# Mutating a minibinder against a thioredoxin domain-containing protein

The target is a thioredoxin domain-containing protein from Pseudomonadota.

Target sequence: MALTMMTRLPVQAAEVGHPAPRFELPGRAGAISLDAYKGKVVYLDFWASWCGPCKQSFPWMNTMQERYRDQGLRVVAINVDQKSDDASSFLKDNPASFDIAFDPAGKTPLVYDNKGMPGSVLIGPDGKVLMVHSGFKQQERAELERRIQLALAAAGNAR

Starting binder sequence: MKELIKQIIDLLLELKEKNINAFNIMFMMYGHIMDKYLKDPSEDNIEYLKEFREILKDIIEMLDAMQ

Co-folded model of the target and the binder:
């Protein structure tokens, strides 16, 4: 018996309350996949060397990773530079303690339907999207951190 | 060069009609690459533009497949 087949592809845009699109990309120390973070709250960031506000978000993301690592936060930043040297140069000037993945084809933020650069997505431990955010302004840091704290609390972490 | 830039612009306009968010991201990337070329019209930066054109084609193909 043939089952009715859905004509839709499995990957959808990042929408609050729905599963985040999956990815598997090369990283600095081996492959980075979304599935490897199951059980963690993920702050997913899309960045490029030519992205001015990304220079401001990187120190803040380092602080978030340090502050909340033991409570189950994982910051993951996906680079979309075509040339690896541009990404490497940026990272030399803006070091990252969090995981870096590389997408030189530039497809992942488009699959997520991100509106601009930087783009960020907060993902719960079950892989569902909790928040979608575009840009990065210094006055937004407190609200973004509060969203991370709420996500960690909702995950039931007693840390 | 004129032909390459025309091809890129045509692809960007096609992308804009398919997905405005994808266009916004790729247009920022185009601006970055073009600024490099205008400051230094070297063979490396011409190749950068050619590679960008091919990425645009691949992105359009990907978006068409997702429909």
């Amino acid at each position: 018996m043939a089952l009715t087949m859905m004509t839709r592809l499995p990957v959808q845009a990042a929408e609050v309350g729905h599963p985040a699109p999956r990815f598997e990309l090369p990283g600095r120390a081996g492959a980075i996949s979304l599935d490897a973070y199951k059980g963690k709250v993920v702050y997913l960031d899309f960045w490029a060397s030519w992205c001015g506000p990304c220079k401001q978000s990187f120190p803040w993301m380092n602080t978030m990773q340090e502050r909340y690592r033991d409570q189950g936060l994982r910051v993951v930043a996906i680079n979309v530079d075509q040339k690896s040297d541009d990404a490497s140069s940026f990272l030399k000037d803006n070091p990252a303690s969090f995981d870096i993945a590389f997408d030189p084809a530039g497809k992942t933020p488009l699959v997520y339907d991100n509106k601009g650069m930087p783009g960020s997505v907060l993902i719960g431990p079950d892989g569902k999207v909790l928040m979608v955010h575009s840009g990065f302004k210094q006055q937004e840091r407190a609200e973004l951190e509060r969203r991370i704290q709420l996500a960690l609390a909702a995950a039931g972490n007693a840390r | 060069m004129k032909e390459l830039i025309k091809q890129i612009i045509d692809l960007l306009l096609e992308l804009k009609e398919k997905n405005i968010n994808a266009f916004n991201i790729m247009f920022m990337m185009y601006g970055h690459i073009m600024d490099k070329y205008l400051k230094d019209p070297s063979e490396d930066n011409i190749e950068y533009l050619k590679e960008f054109r091919e990425i645009l084609k691949d992105i359009i193909e990907m978006l068409d497949a997702m429909q």

Nothing here has been assayed: all structures and all effects on binding are a model's predictions.

## 1. M29→F

What happens if a methionine in the binder's second helix becomes aromatic? M29→F is predicted to impair binding severely. M29 rests against the target's W50, whereas with phenylalanine the model finds no reliable placement for the binder. A ring beside a tryptophan can be attractive, but this site may not accommodate something so broad and rigid. The starting design remains the running best.

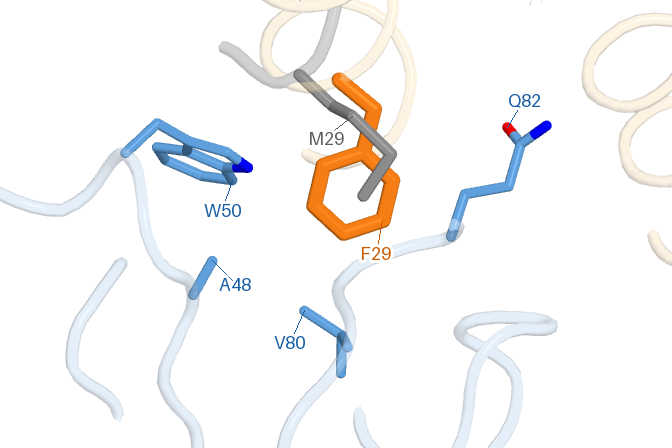
M29→F, with the old side chain in gray, the new one in orange, and target residues A48, W50, V80 and Q82 in blue. In every panel, a dashed line is a polar contact in that particular model; the text goes by what most predictions agree on, which may be fewer bonds.

## 2. E51→K

What does reversing a charge on the binder's third helix do? E51→K is computed to be favorable and joins the running best. The glutamate only grazes the target's Q82 and K83, and the lysine only grazes Q82, so direct contacts do not explain the gain. A longer-range electrostatic effect is possible, though this step cannot separate losing a negative charge from gaining a positive one.

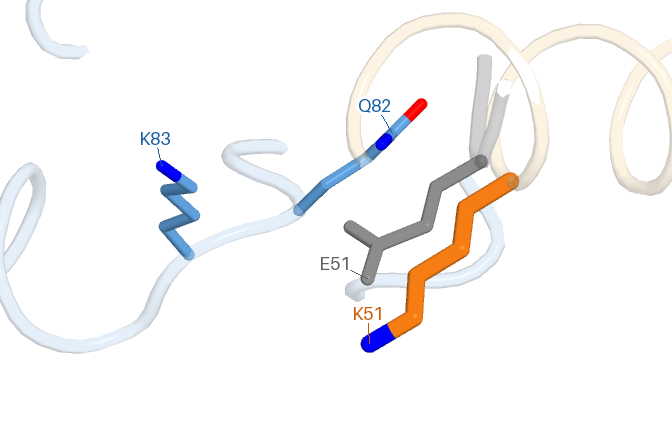
E51→K beside target residues Q82 and K83.

## 3. M29→R

How does arginine fare at binder position 29? M29→R is predicted to improve binding, and it is carried forward. In the running best, methionine lies against the target's W50 and Q82. Arginine preserves that packing and adds hydrogen bonds to Q82 and to the backbone of V80 and P104. Its flexible stem probably stands in for methionine, while its charged tip donates to backbone carbonyls.

The surroundings adjust too. Binder H32 and Y48 gain hydrogen bonds to target D86, and the backbone of Y48 bonds to target Q82, while binder N21 stops packing against target D113.

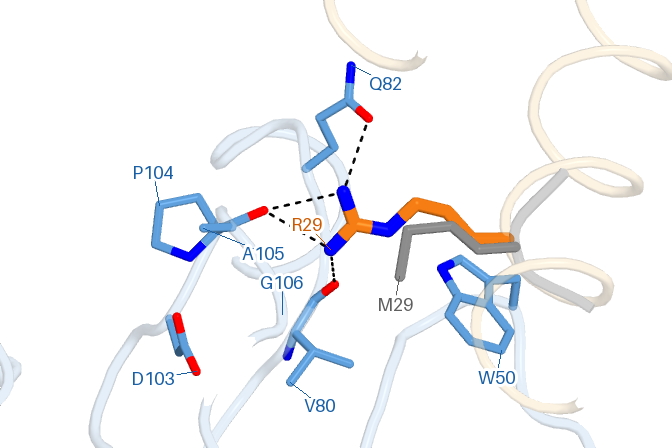
M29→R among target residues W50, V80, Q82 and D103 through G106.

## 4. I55→F

Suppose a hydrophobic side chain on the binder's third helix grows larger: what follows? I55→F underperforms in silico by a wide margin and is set aside. Isoleucine nestles against the target's Q82 and A105, but the phenylalanine variant has no dependable bound arrangement. One reading is that the space suits a compact, branched side chain and is too tight for a ring.

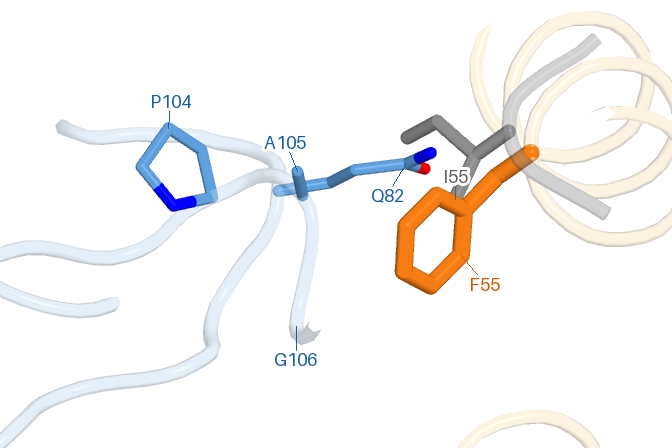
I55→F with target residues Q82, P104, A105 and G106.

## 5. I55→K

And a flexible, charged side chain in the same place? I55→K is computed to be strongly unfavorable. The model can no longer position the binder with confidence, so there are no new contacts to read. Replacing the isoleucine against target Q82 and A105 plausibly trades snug packing for a partly buried charge. The running best keeps I55.

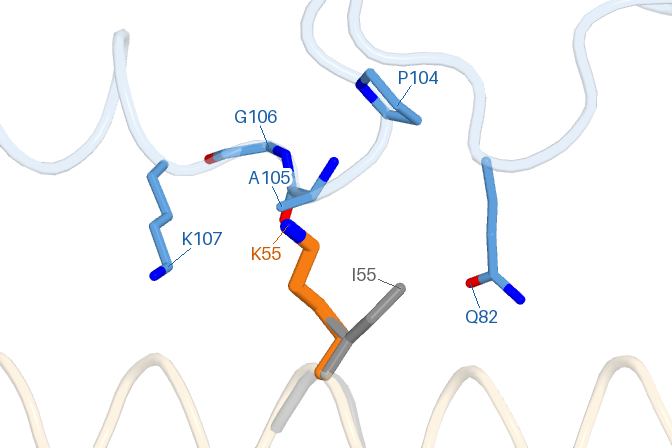
I55→K laid onto the earlier design's pose, with target residues Q82 and P104 through K107.

## 6. N45→Q

What is the effect of lengthening an amide side chain in the binder's third helix by one carbon? N45→Q is predicted to impair binding greatly, so N45 stays. The asparagine makes only glancing contact with target K83, yet the glutamine variant yields no trustworthy complex. So faint a contact does not account for so large an effect.

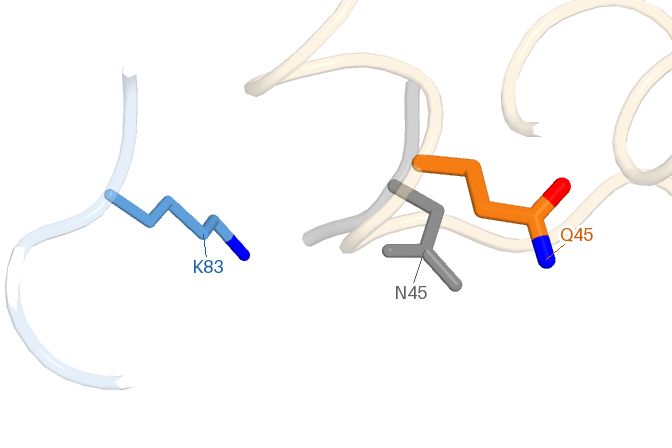
N45→Q superimposed on the earlier design's pose, near target K83.

## 7. Y48→E

What if the tyrosine about a turn farther along that helix becomes an acid? Y48→E outperforms the running best in silico by a large margin and takes its place. Tyrosine packs against target Q82 and K83 and hydrogen-bonds to D86. Glutamate retains the K83 contact and the bond from its own backbone to Q82, but gives up the Q82 packing and the bond to D86. Meanwhile, binder I33 comes to rest on target Q82.

The new carboxylate sits close to the like charge of target D86, which would ordinarily be a cost. Attraction to the positive K83 may outweigh it, although no salt bridge is modelled, and the contacts explain the gain only in part.

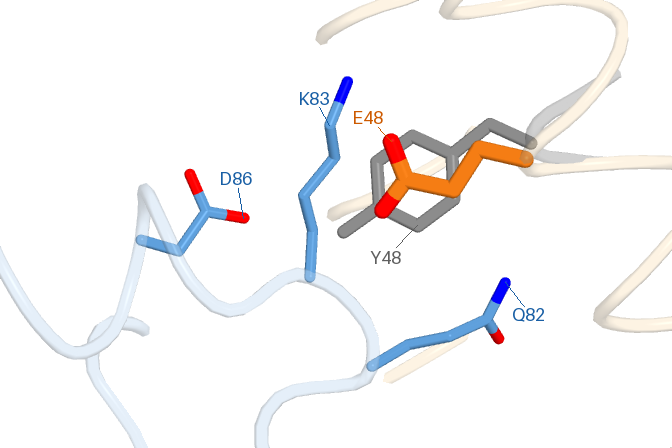
Y48→E facing target residues Q82, K83 and D86.

## 8. M62→F

How does an aromatic ring do toward the end of the binder's third helix? M62→F is computed to be unfavorable and is not kept. Either side chain lies against target K107 and V111, so the differences appear elsewhere. Binder D58 gains a salt bridge to K107, but binder N19 loses its hydrogen bond to target D113, and binder N21 and I25 lose their packing on target N114 and L110, respectively. The stiffer ring may shift the binder enough to loosen the start of its second helix.

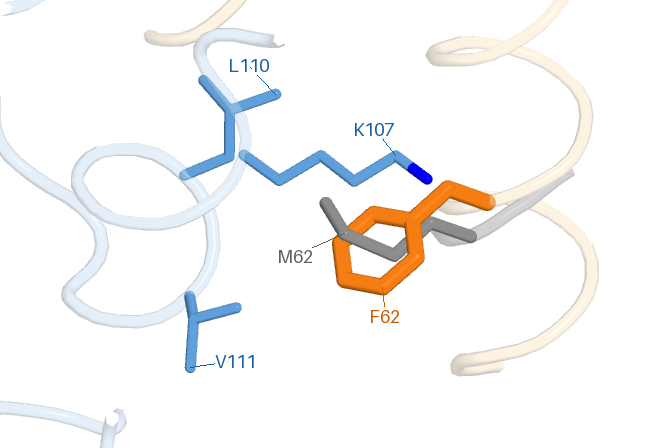
M62→F alongside target residues K107, L110 and V111.

## 9. R29→K

Does it matter which basic residue occupies binder position 29? R29→K is predicted to leave binding about the same. Like arginine, lysine packs against target W50 and Q82 and hydrogen-bonds to the backbone of V80 and P104. The hydrogen bond to Q82 disappears, while binder M28 picks up contact with target G116. This suggests that reaching the backbone with a positive tip matters more than bonding to Q82. The running best retains arginine.

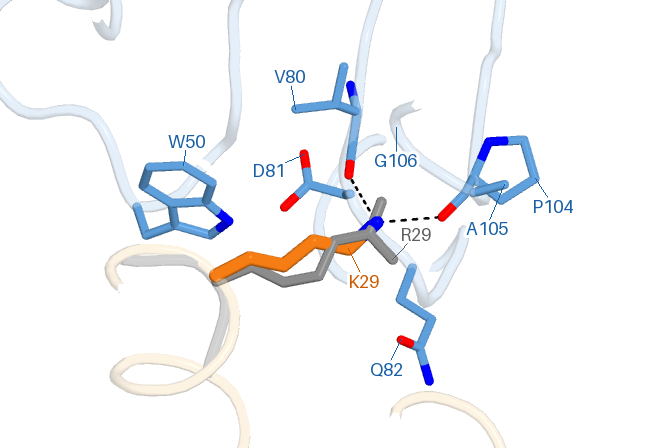
R29→K with target residues including W50, V80, Q82 and P104.

## 10. R29→Q

What about a neutral hydrogen-bond donor there? In silico, R29→Q underperforms heavily, and R29 stays. Glutamine touches target W50, hydrogen-bonds to it and still reaches the backbone of V80, but it loses the bond to P104 and the contacts with Q82. Binder K51 now packs against Q82, while binder N19 loses its bond to target D113, and binder N21 and I25 come away from target N114 and G116.

Hydrogen bonding alone therefore seems insufficient. Glutamine is both shorter than the basic residues and uncharged, and either difference could contribute.

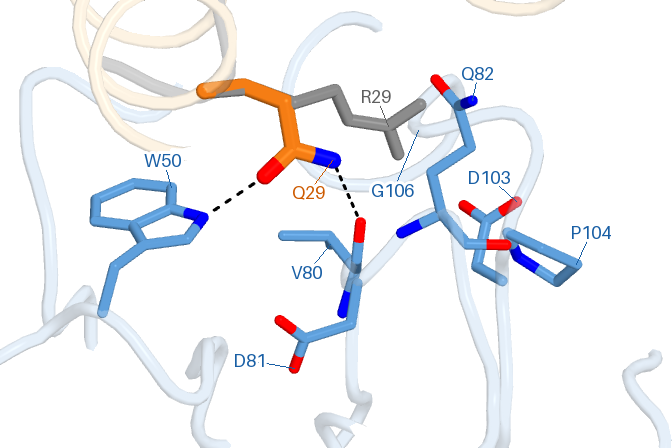
R29→Q with target residues including W50, V80, Q82, D103 and P104.

## 11. E48→K

How does binder position 48 respond to the opposite charge? A large impairment of binding is predicted for E48→K, so glutamate is retained. E48 lies against target K83 and near D86, with its backbone bonded to Q82; with lysine, no convincing complex emerges. One might expect lysine to pair with D86, but the preference for glutamate over tyrosine, and the poor showing of lysine, suggest that K83 is the more influential neighbor.

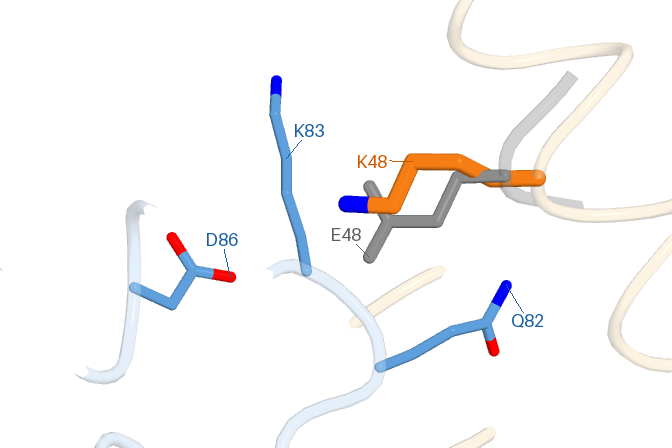
E48→K next to target residues Q82, K83 and D86.

## 12. K51→R

What comes of exchanging lysine for arginine at binder position 51? K51→R is computed to be roughly neutral, and lysine stays. Each merely brushes target Q82, so arginine's extra capacity for hydrogen bonding apparently goes unused.

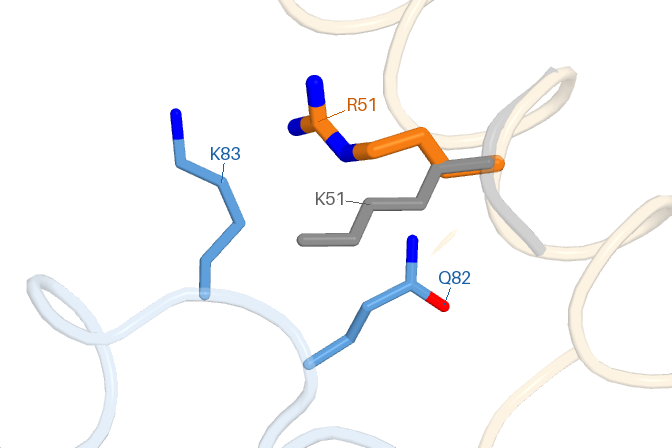
K51→R near target residues Q82 and K83.

## 13. D58→E

What does a longer acid do at position 58 of the binder's third helix? D58→E makes no appreciable difference to predicted binding and is not adopted. Aspartate scarcely reaches target K107, whereas glutamate forms a salt bridge with it. The attraction may be offset by the cost of shedding water and immobilizing flexible side chains, as often happens with surface salt bridges.

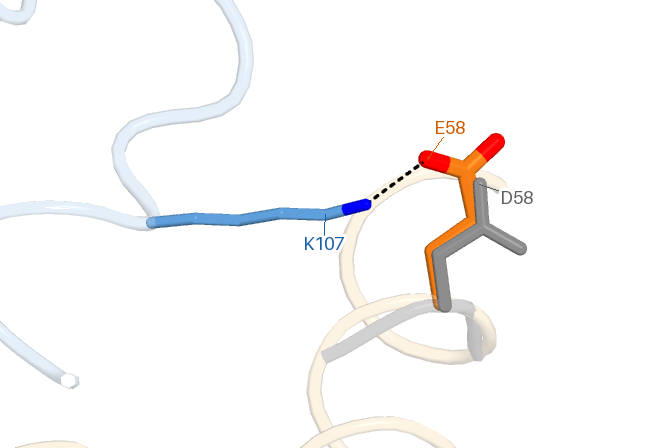
D58→E opposite target K107.

## 14. K51→S

What if binder position 51 becomes small and uncharged? K51→S performs on a par with the running best in silico, and K51 remains. Serine, like lysine, has only marginal contact with target Q82. Since lysine, arginine and serine fare alike, the gain in step 2 more likely comes from removing glutamate than from adding a positive charge.

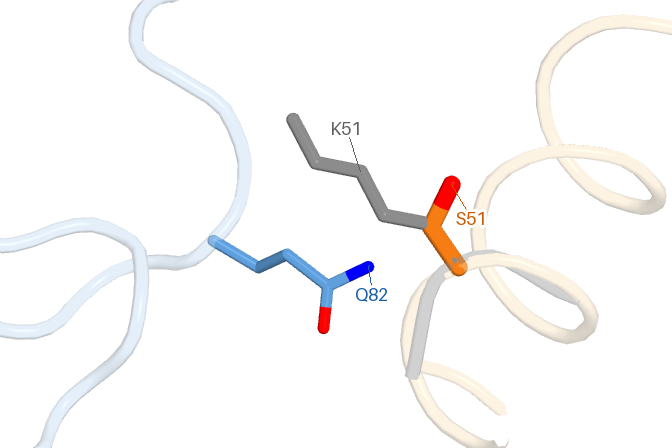
K51→S beside target Q82.

## 15. I55→K

How does lysine at position 55 fare now that the binder carries E48? I55→K is again computed to be highly unfavorable and is dropped. Where isoleucine sits against target Q82 and A105, lysine leaves the binder's placement uncertain. The gain at position 48 does not rescue it, which points to a local need for nonpolar packing.

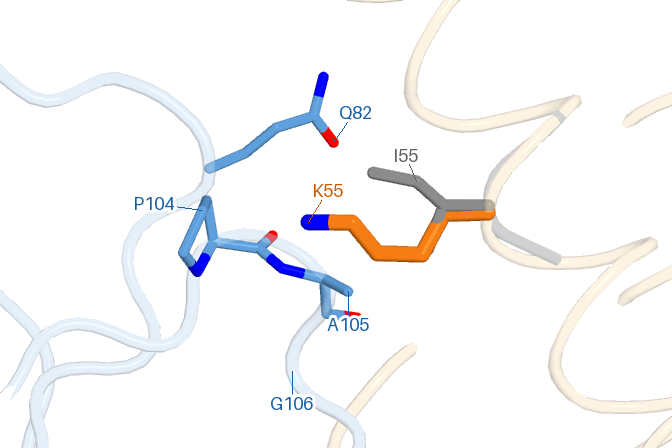
I55→K overlaid on the earlier design's pose, with target residues Q82, P104, A105 and G106.

## 16. I55→L

What happens when binder I55 is replaced by its isomer? I55→L is predicted to impair binding, though less drastically than phenylalanine or lysine. Leucine keeps the contact with target A105 but loses the one with Q82. With size and hydrophobicity nearly unchanged, shape is the likely cause: isoleucine branches closer to the backbone and seems to fit this spot better. The running best keeps isoleucine.

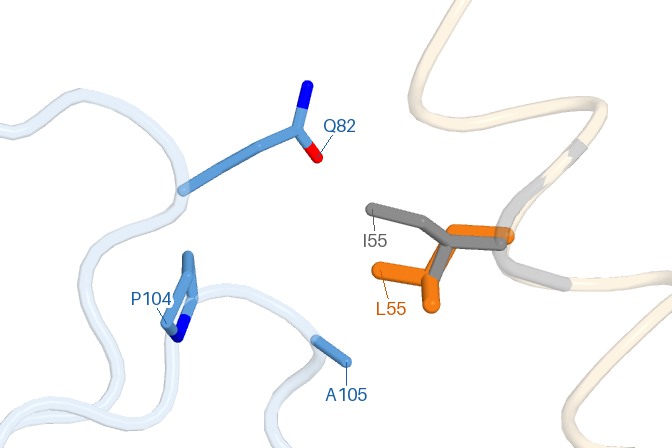
I55→L with target residues Q82, P104 and A105.

## The resulting design

The overall best design carries M29→R/Y48→E/E51→K. It far outperforms the starting design in silico, and its interface is modelled with confidence.

Final binder sequence: MKELIKQIIDLLLELKEKNINAFNIMFMRYGHIMDKYLKDPSEDNIEELKKFREILKDIIEMLDAMQ

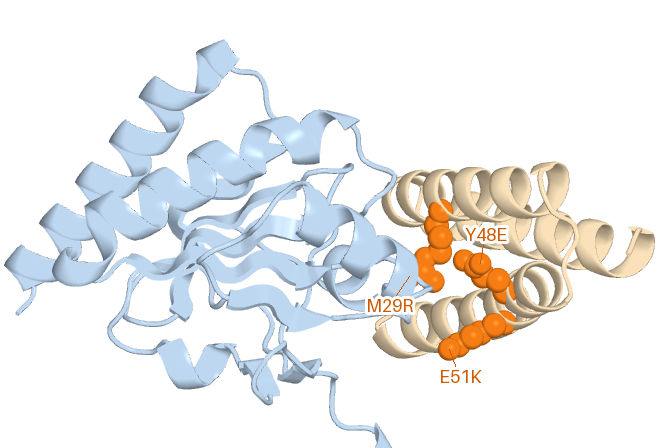
The whole final complex, with the target in pale blue, the binder in pale orange and the side chains of M29→R/Y48→E/E51→K as orange spheres.

## What does this target want from a binder?

The predictions favor a long, flexible, positive side chain at binder position 29, either arginine or lysine, that lies along target W50 and Q82 and bonds to the backbone of V80 and P104. Among the residues tried, they favor glutamate at 48 beside target K83, isoleucine at 55 against Q82 and A105, and methionine at 62 against K107 and V111. Position 51 accepts lysine, arginine or serine, and 58 accepts either acid.

Other binder positions support the modelled interface, though their preferences are untested. Nonpolar A22, I25, M26 and I59 gather around target L110, and M66 meets target Q12. Binder M28 and H32 lie against target W50. Polar contacts link binder N19 and N21 to target D113, and binder H32 and K36 to target D86.

The predictions disfavor phenylalanine at binder positions 29, 55 and 62, glutamine at 29 and 45, lysine at 48 and 55, glutamate at 51, and even leucine at 55. They also favor judging each mutation across the whole interface, since a new salt bridge can bring no benefit and a side chain can keep its own contacts while others are lost.